The surface that this antibody Fv covered on its target, an S-protein homolog from Lamiales, was made of strands and their adjoining loops, with aromatic side chains lying among aspartates and glutamates.

Target sequence: MYSANTSWSVFLFTVNLFVLPLLARASGIGIFQTYEVYIFNNFDNNANELIVHCKSADDDLGDHFLDQDGNWHWKFRVNFFRSTLFFCHVQWGGMETSFTVFDTDYISYKCEDTSTCFWSVRNDGIYFSCDNENYVKRYIWP

Starting Fv sequence: VH: EVTLKESGPALVKPTQTLTLTCTFSGFSLTSSSRQIGWIRQPPGKALEWLANIDGNNDKYYNPSLKNRLTISKDTSKNQVVLTMTNMDPVDTATYYCARQVVFVFDVWGQGTMVTVSS VL: DIQMTQSPSSLSASVGDRVTITCLASEDIFRVLAWYQQKPGKAPKLLIYAATNLESGVPSRFSGSGSGTDYTLTISSLQPEDFATYYCQQNRGNVVTFGGGTKVEIK

Modelled complex:
């Protein structure tokens, strides 16, 4: 009596545990998704250019020199089956640091809803936004 | 003071290649965040963006015209050059160069009228 | 490509009128939107950047608003020097797109 009910419950649990997650993975993503990342020089003066150098495991994006309020941005494709990680080094005069600008393995770094990430580099730190409206400080200068 | 001035032919025959030069002063085109763009306007019609070039020599083209456009710069002369191939009467327009900063064209040249006719 | 639909294409108004011009983007442009004024025979002049910010020297009767795909330029009390054609412009990513323009004429 009880073992028949248990067998049915174990079958339903097993189907739910293994099949539903696989269906969610298959239905939850297209093969590719295009992302954009923006870096802004939002220092309060133009005494120095902001030097930006970003790279991933596969790509070195080179040096980019930004005047006050200037930007640089790039697009890249991400698929369900691989991780994507970009690091950027930034330098403004004697101030410099490196930080993660995009990481598919951490929801706080990938802006799933907008597919667009914005980084504002300022006198007091480095700010992050997924919509170019609501910014939060994520890094401070060392 | 930032200034830009367009130069090139006023009259071009169909199928010929148009070459326009933007000569600028009052700023350097050496950063990735400063750009020179070309915009055209047919008589009585809307503005149409053509191409941009930045101080890092990265180039951006209107996708609908990309096969006809080439943009380049000569930093020793403070010049940006636009070449547009296979000109047609529908390309008759005033051609502007403008400086782009913070996603906006903040300083414009006076424009040069280019007429395409046989 | 992101399409910009600007409306109306023309309007007639009197001095002192409140004028509203709209631009609709085919996808989110994250407030990367500018407004320009152009008078006959002249190059365009920047009015508004980043959707809401007035360029230096632009009168406070001009204002911009909007987010996402919907953006508006407002002239609170139209002046004689405001009769011109107005254009919006987006630059999300690597492509610039202008709206079709709005001609503001004397009624």

Every structure and every change in binding described here was predicted by computation, and none was confirmed by measurement. Binder residues are marked HC (heavy chain) or LC (light chain) and numbered sequentially along each chain, not by an antibody scheme. Each variant was compared with the parent sequence, meaning the best design up to that point.

HC N56S shortened a CDR-H2 asparagine that only grazed target D63 and H64. Bearing this mutation, the binder was predicted to bind far less strongly. The variant could not be placed reliably on the target, and the asparagine's faint contacts did not explain so large a loss.

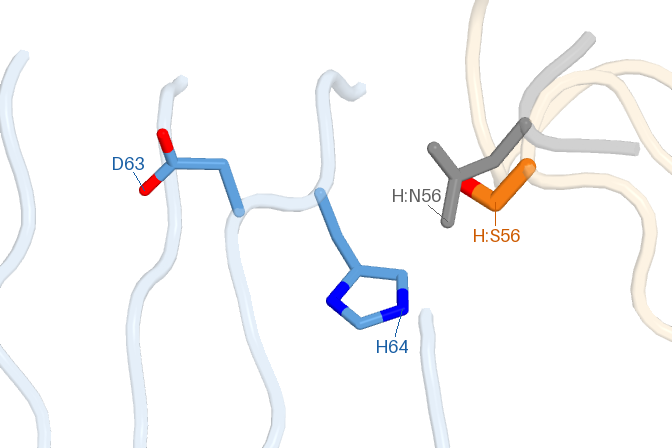
HC N56S is shown with the old side chain in gray, the new one in orange, and target D63 and H64 in blue. Only one of the repeated predictions is pictured each time, with dashes for its possible hydrogen bonds; the description keeps to bonds found in a majority of the models.

HC R34D reversed the charge of a CDR-H1 arginine that lay against target D67 and formed a salt bridge with it. In brief, the prediction was much worse. No dependable binding geometry emerged, but the aspartate probably turned an attraction to D67 into a repulsion.

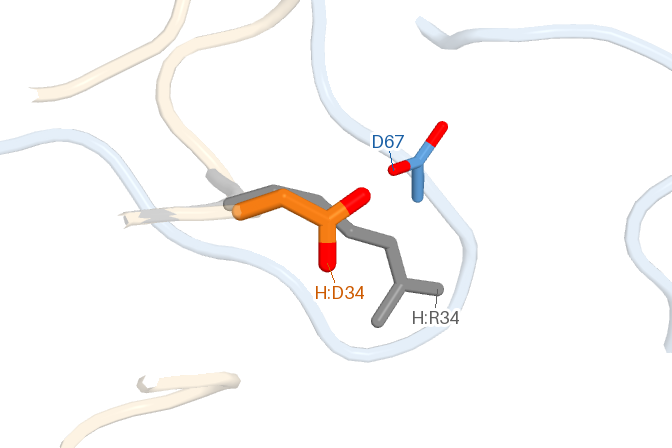
HC R34D is overlaid on the parent's pose beside target D67.

LC R31H replaced a CDR-L1 arginine that rested on target E133 in a salt bridge. With this mutation, the modelled interaction was severely undermined, and the binder's position became uncertain. Histidine is shorter than arginine and mostly uncharged at neutral pH, so it probably could not maintain the ion pair.

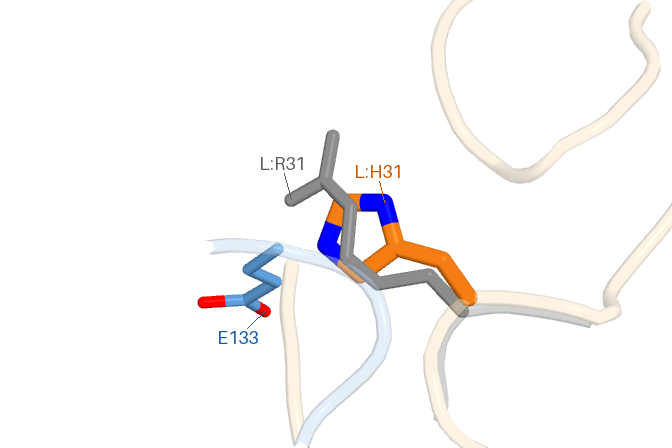
LC R31H is overlaid on the parent's pose beside target E133.

LC R92K exchanged one basic residue for another in CDR-L3, where the arginine formed a salt bridge with target E36. According to the prediction, this variant bound far worse than the parent sequence. There was no trustworthy structure to inspect, but charge alone seemed insufficient. Arginine reaches farther than lysine, and its flat guanidinium group can donate hydrogen bonds across a wider span.

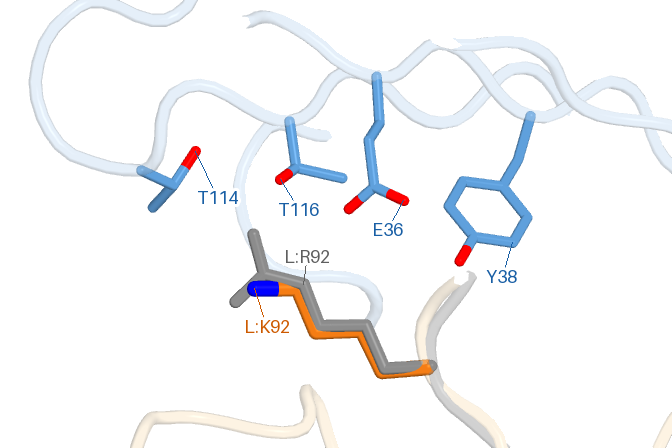
LC R92K is overlaid on the parent's pose among target E36, Y38, T114 and T116.

HC F103T put a small polar residue in place of a CDR-H3 phenylalanine that sat against target Y38, F40 and N71. Carrying the threonine, the binder was expected to bind less strongly. Its new contacts could not be assigned with confidence. Either the loss of the ring or the arrival of a branched, polar side chain beside the target's aromatics might have been responsible.

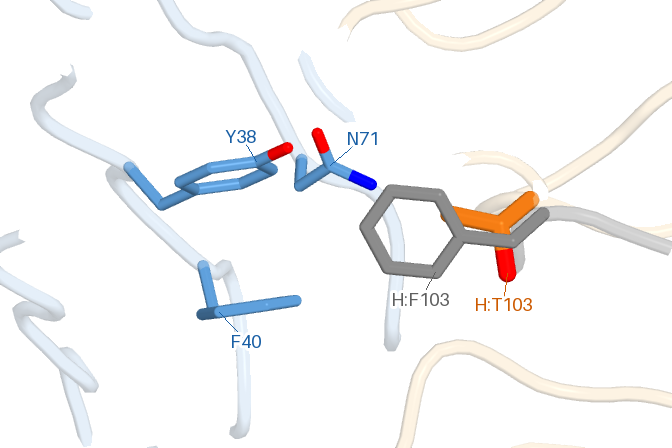
HC F103T is shown with target Y38, F40 and N71.

HC V102S introduced a hydroxyl in CDR-H3 where valine had leaned on target D69. In a word, the computed result was better. The serine hydrogen-bonded to the backbone of D69, and elsewhere LC R92 gained a hydrogen bond to target T116. A small polar group probably suited this backbone better than valine's methyl groups did. HC V102S became part of the parent sequence.

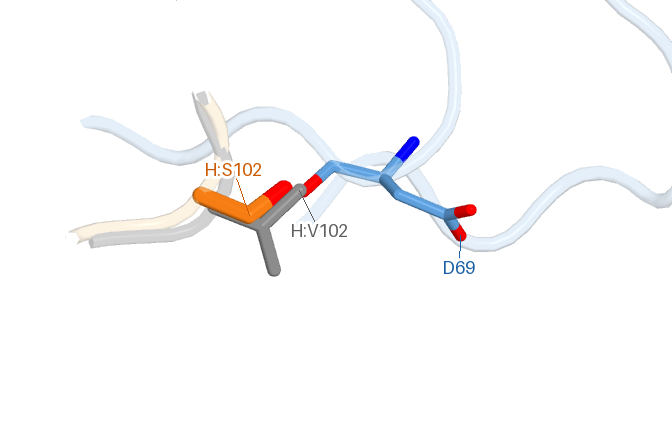
HC V102S is shown with target D69.

HC F103G removed the whole side chain that contacted target Y38, F40 and N71. The predicted interaction was essentially undisturbed, and the parent sequence kept its phenylalanine. Glycine made no lasting contact with the target, so the ring appeared dispensable here. The threonine result may therefore have reflected threonine's own shape or polarity, although that variant also lacked HC S102, and the contacts did not settle the matter.

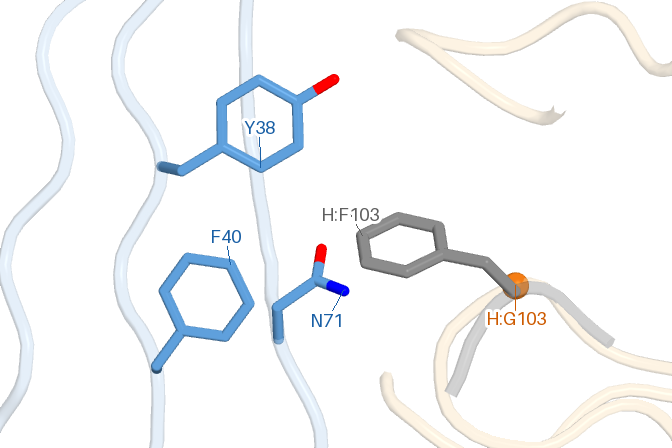
HC F103G is shown with target Y38, F40 and N71.

HC N56W placed a bulky indole where asparagine brushed target D63, H64 and F65. The variant was predicted to bind much worse than the parent sequence and had no well-defined placement. Since both a smaller and a larger residue had fared badly, asparagine may have supported the local shape of CDR-H2 in a way its target contacts did not reveal.

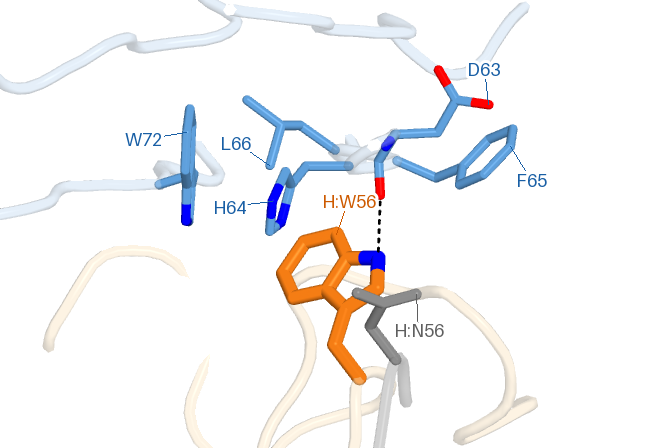
HC N56W is shown with target D63, H64, F65, L66 and W72.

HC V101F enlarged a CDR-H3 valine that had no consistent contact with the target. Bearing the phenylalanine, the binder was predicted to bind more strongly. The ring lay against target D67, D69 and G70, probably covering surface that valine was too short to reach. Even an acidic stretch offers backbone and methylene groups for a ring to rest on. HC V101F was carried forward.

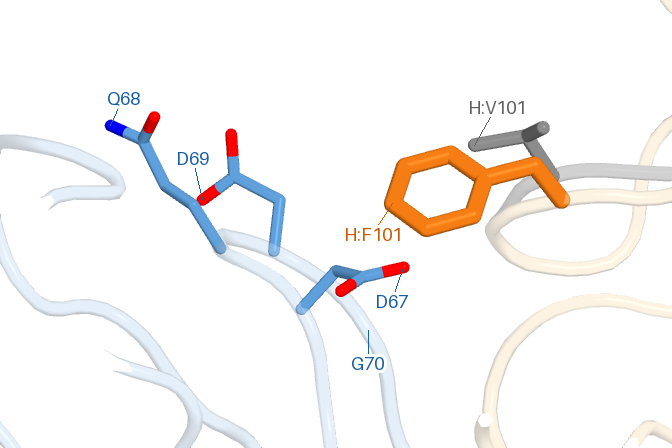
HC V101F is shown with target D67, Q68, D69 and G70.

LC N94Q added a methylene to a CDR-L3 asparagine that hydrogen-bonded to target H73. The predicted effect was roughly neutral, and the mutation was not kept. Glutamine lost the hydrogen bond and only skimmed target H73 and K75, which suggested that this bond contributed little overall.

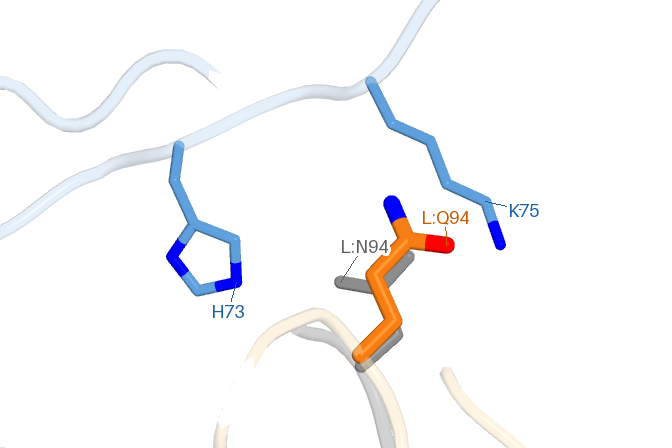
LC N94Q is shown with target H73 and K75.

HC S33A took the hydroxyl from a CDR-H1 serine that nestled against target L66 and G70 and hydrogen-bonded to the backbone of D67. Owing to this mutation, the computed interaction was greatly weakened. No reliable complex was obtained, but alanine differs from serine by only an oxygen, so the lost hydrogen bond was the likely cause.

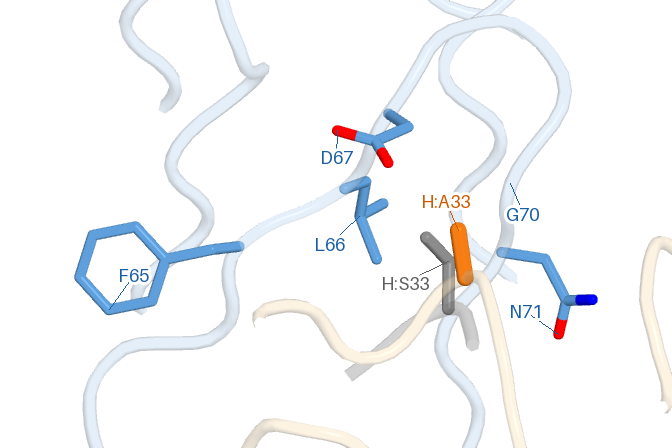
HC S33A is shown with target F65, L66, D67, G70 and N71.

LC V32L lengthened a CDR-L1 valine that made only glancing contact with target N132. According to the prediction, this variant bound better than the parent sequence. Leucine settled against target Y38, its extra reach apparently allowing hydrophobic contact with the tyrosine. LC V32L joined the parent sequence.

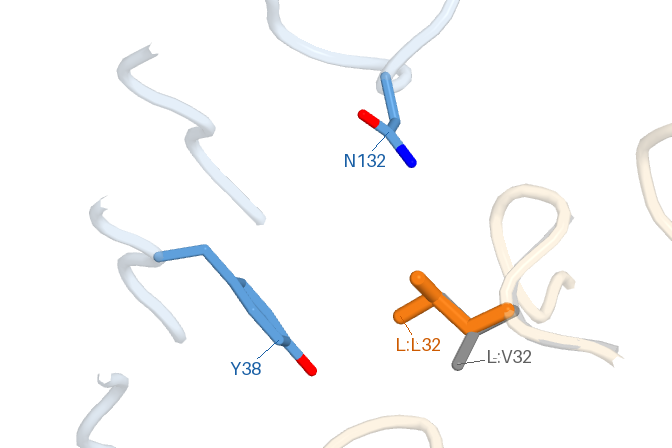
LC V32L is shown with target Y38 and N132.

LC N53K added a positive charge in CDR-L2, at an asparagine with no stable target contact. With the lysine, the binder's predicted strength was about unchanged, and the parent sequence stayed as it was. Lysine also found no partner, presumably because it lay too far from the target's acidic residues.

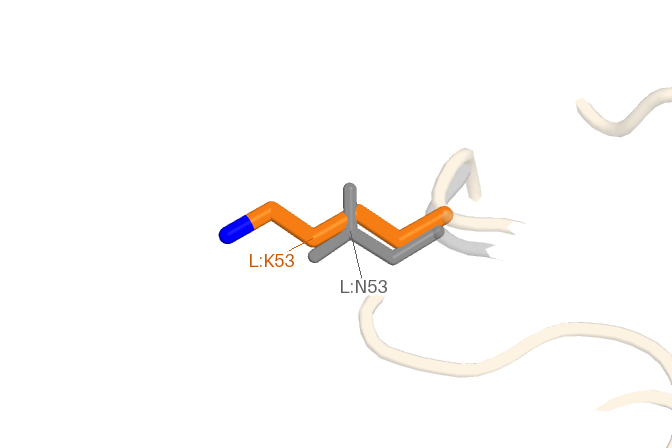
LC N53K is shown with no target residue near enough to draw.

LC T52D added a negative charge at the neighboring threonine, which likewise did not engage the target. In a word, the modelled outcome was neutral, and the threonine was retained. Aspartate made no persistent contact either, so this part of CDR-L2 seemed to lie outside the interface.

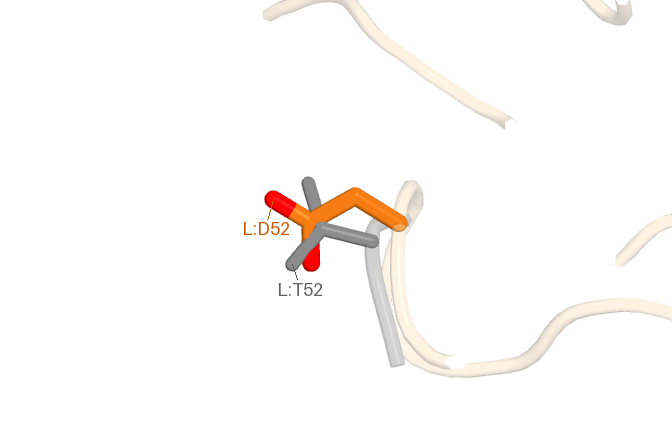
LC T52D is shown with no target residue within drawing range.

LC G93K gave a long side chain to a CDR-L3 glycine whose backbone hydrogen-bonded to target Y38 and H73. Because of this mutation, the predicted interaction was badly undermined. Those bonds disappeared, and lysine merely brushed target E36, Y38 and K75. LC N94 now rested on target H73, but LC R92 no longer packed against target E36. The loop probably needed glycine's small size or backbone freedom to approach the target closely.

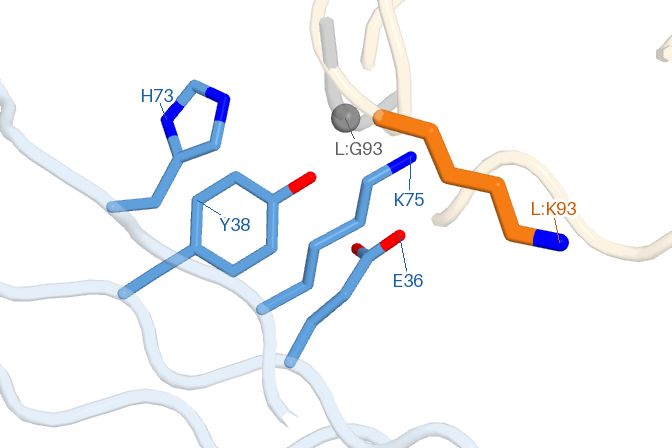
LC G93K is shown with target E36, Y38, H73 and K75.

LC R92T replaced the arginine that, in this parent sequence, lay against target E36, formed a salt bridge with it and hydrogen-bonded to target T116. The variant was computed to bind far worse than its parent. Threonine made only slight contact with target Y38, and although LC N94 gained packing against target H73, LC G93 lost its backbone hydrogen bond to that histidine. Together with the lysine variant, this suggested that the site required arginine's particular combination of charge, reach and hydrogen bonding.

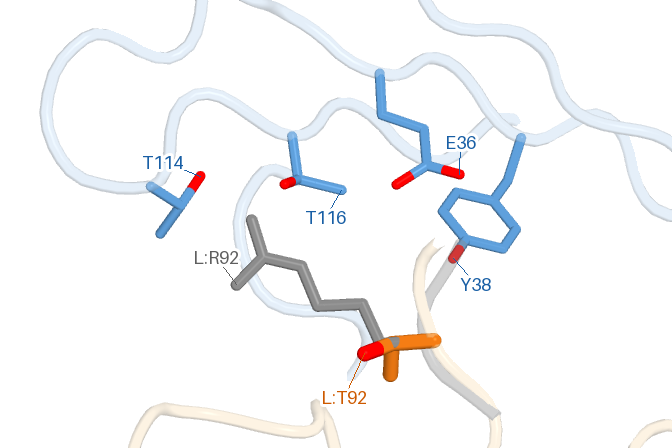
LC R92T is shown with target E36, Y38, T114 and T116.

The best design overall combined HC V101F, HC V102S and LC V32L. It was predicted to bind far better than the starting Fv, and its interface was modelled with confidence.

Final Fv sequence: VH: EVTLKESGPALVKPTQTLTLTCTFSGFSLTSSSRQIGWIRQPPGKALEWLANIDGNNDKYYNPSLKNRLTISKDTSKNQVVLTMTNMDPVDTATYYCARQFSFVFDVWGQGTMVTVSS VL: DIQMTQSPSSLSASVGDRVTITCLASEDIFRLLAWYQQKPGKAPKLLIYAATNLESGVPSRFSGSGSGTDYTLTISSLQPEDFATYYCQQNRGNVVTFGGGTKVEIK

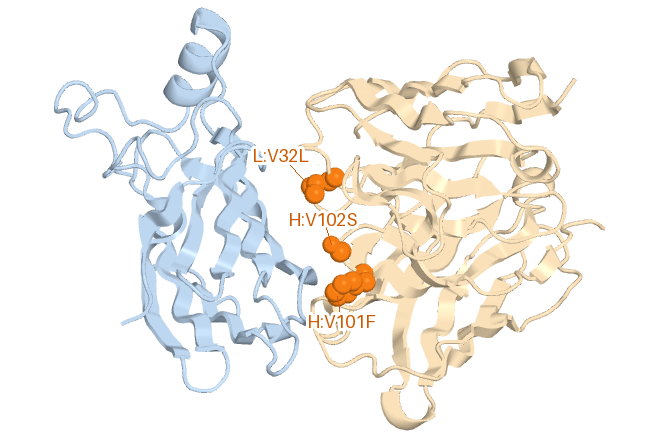
The final complex is shown with the target in pale blue, the binder in pale orange, and the side chains of HC F101, HC S102 and LC L32 as orange spheres.

For this target, the predictions favored arginines facing the acidic residues: HC R34 at target D67, LC R31 at target E133 and LC R92 at target E36. They favored small hydroxyl side chains where the target's backbone was within reach, with HC S33 bonding to D67 and HC S102 to D69. Larger hydrophobic residues were preferred where they added contact, namely phenylalanine at HC 101 over target D67, D69 and G70, and leucine at LC 32 against target Y38. HC S31, HC S32 and LC F30 also formed part of the modelled interface but were never varied.

The predictions argued against replacing those arginines, even with lysine at LC 92, and against removing the hydroxyl of HC S33, crowding LC G93 with a long side chain, or exchanging HC N56 despite its sparse contacts. HC 103 accepted phenylalanine or glycine, whereas threonine was disfavored. Lengthening LC N94 or adding charge at LC 52 or LC 53 brought no expected gain.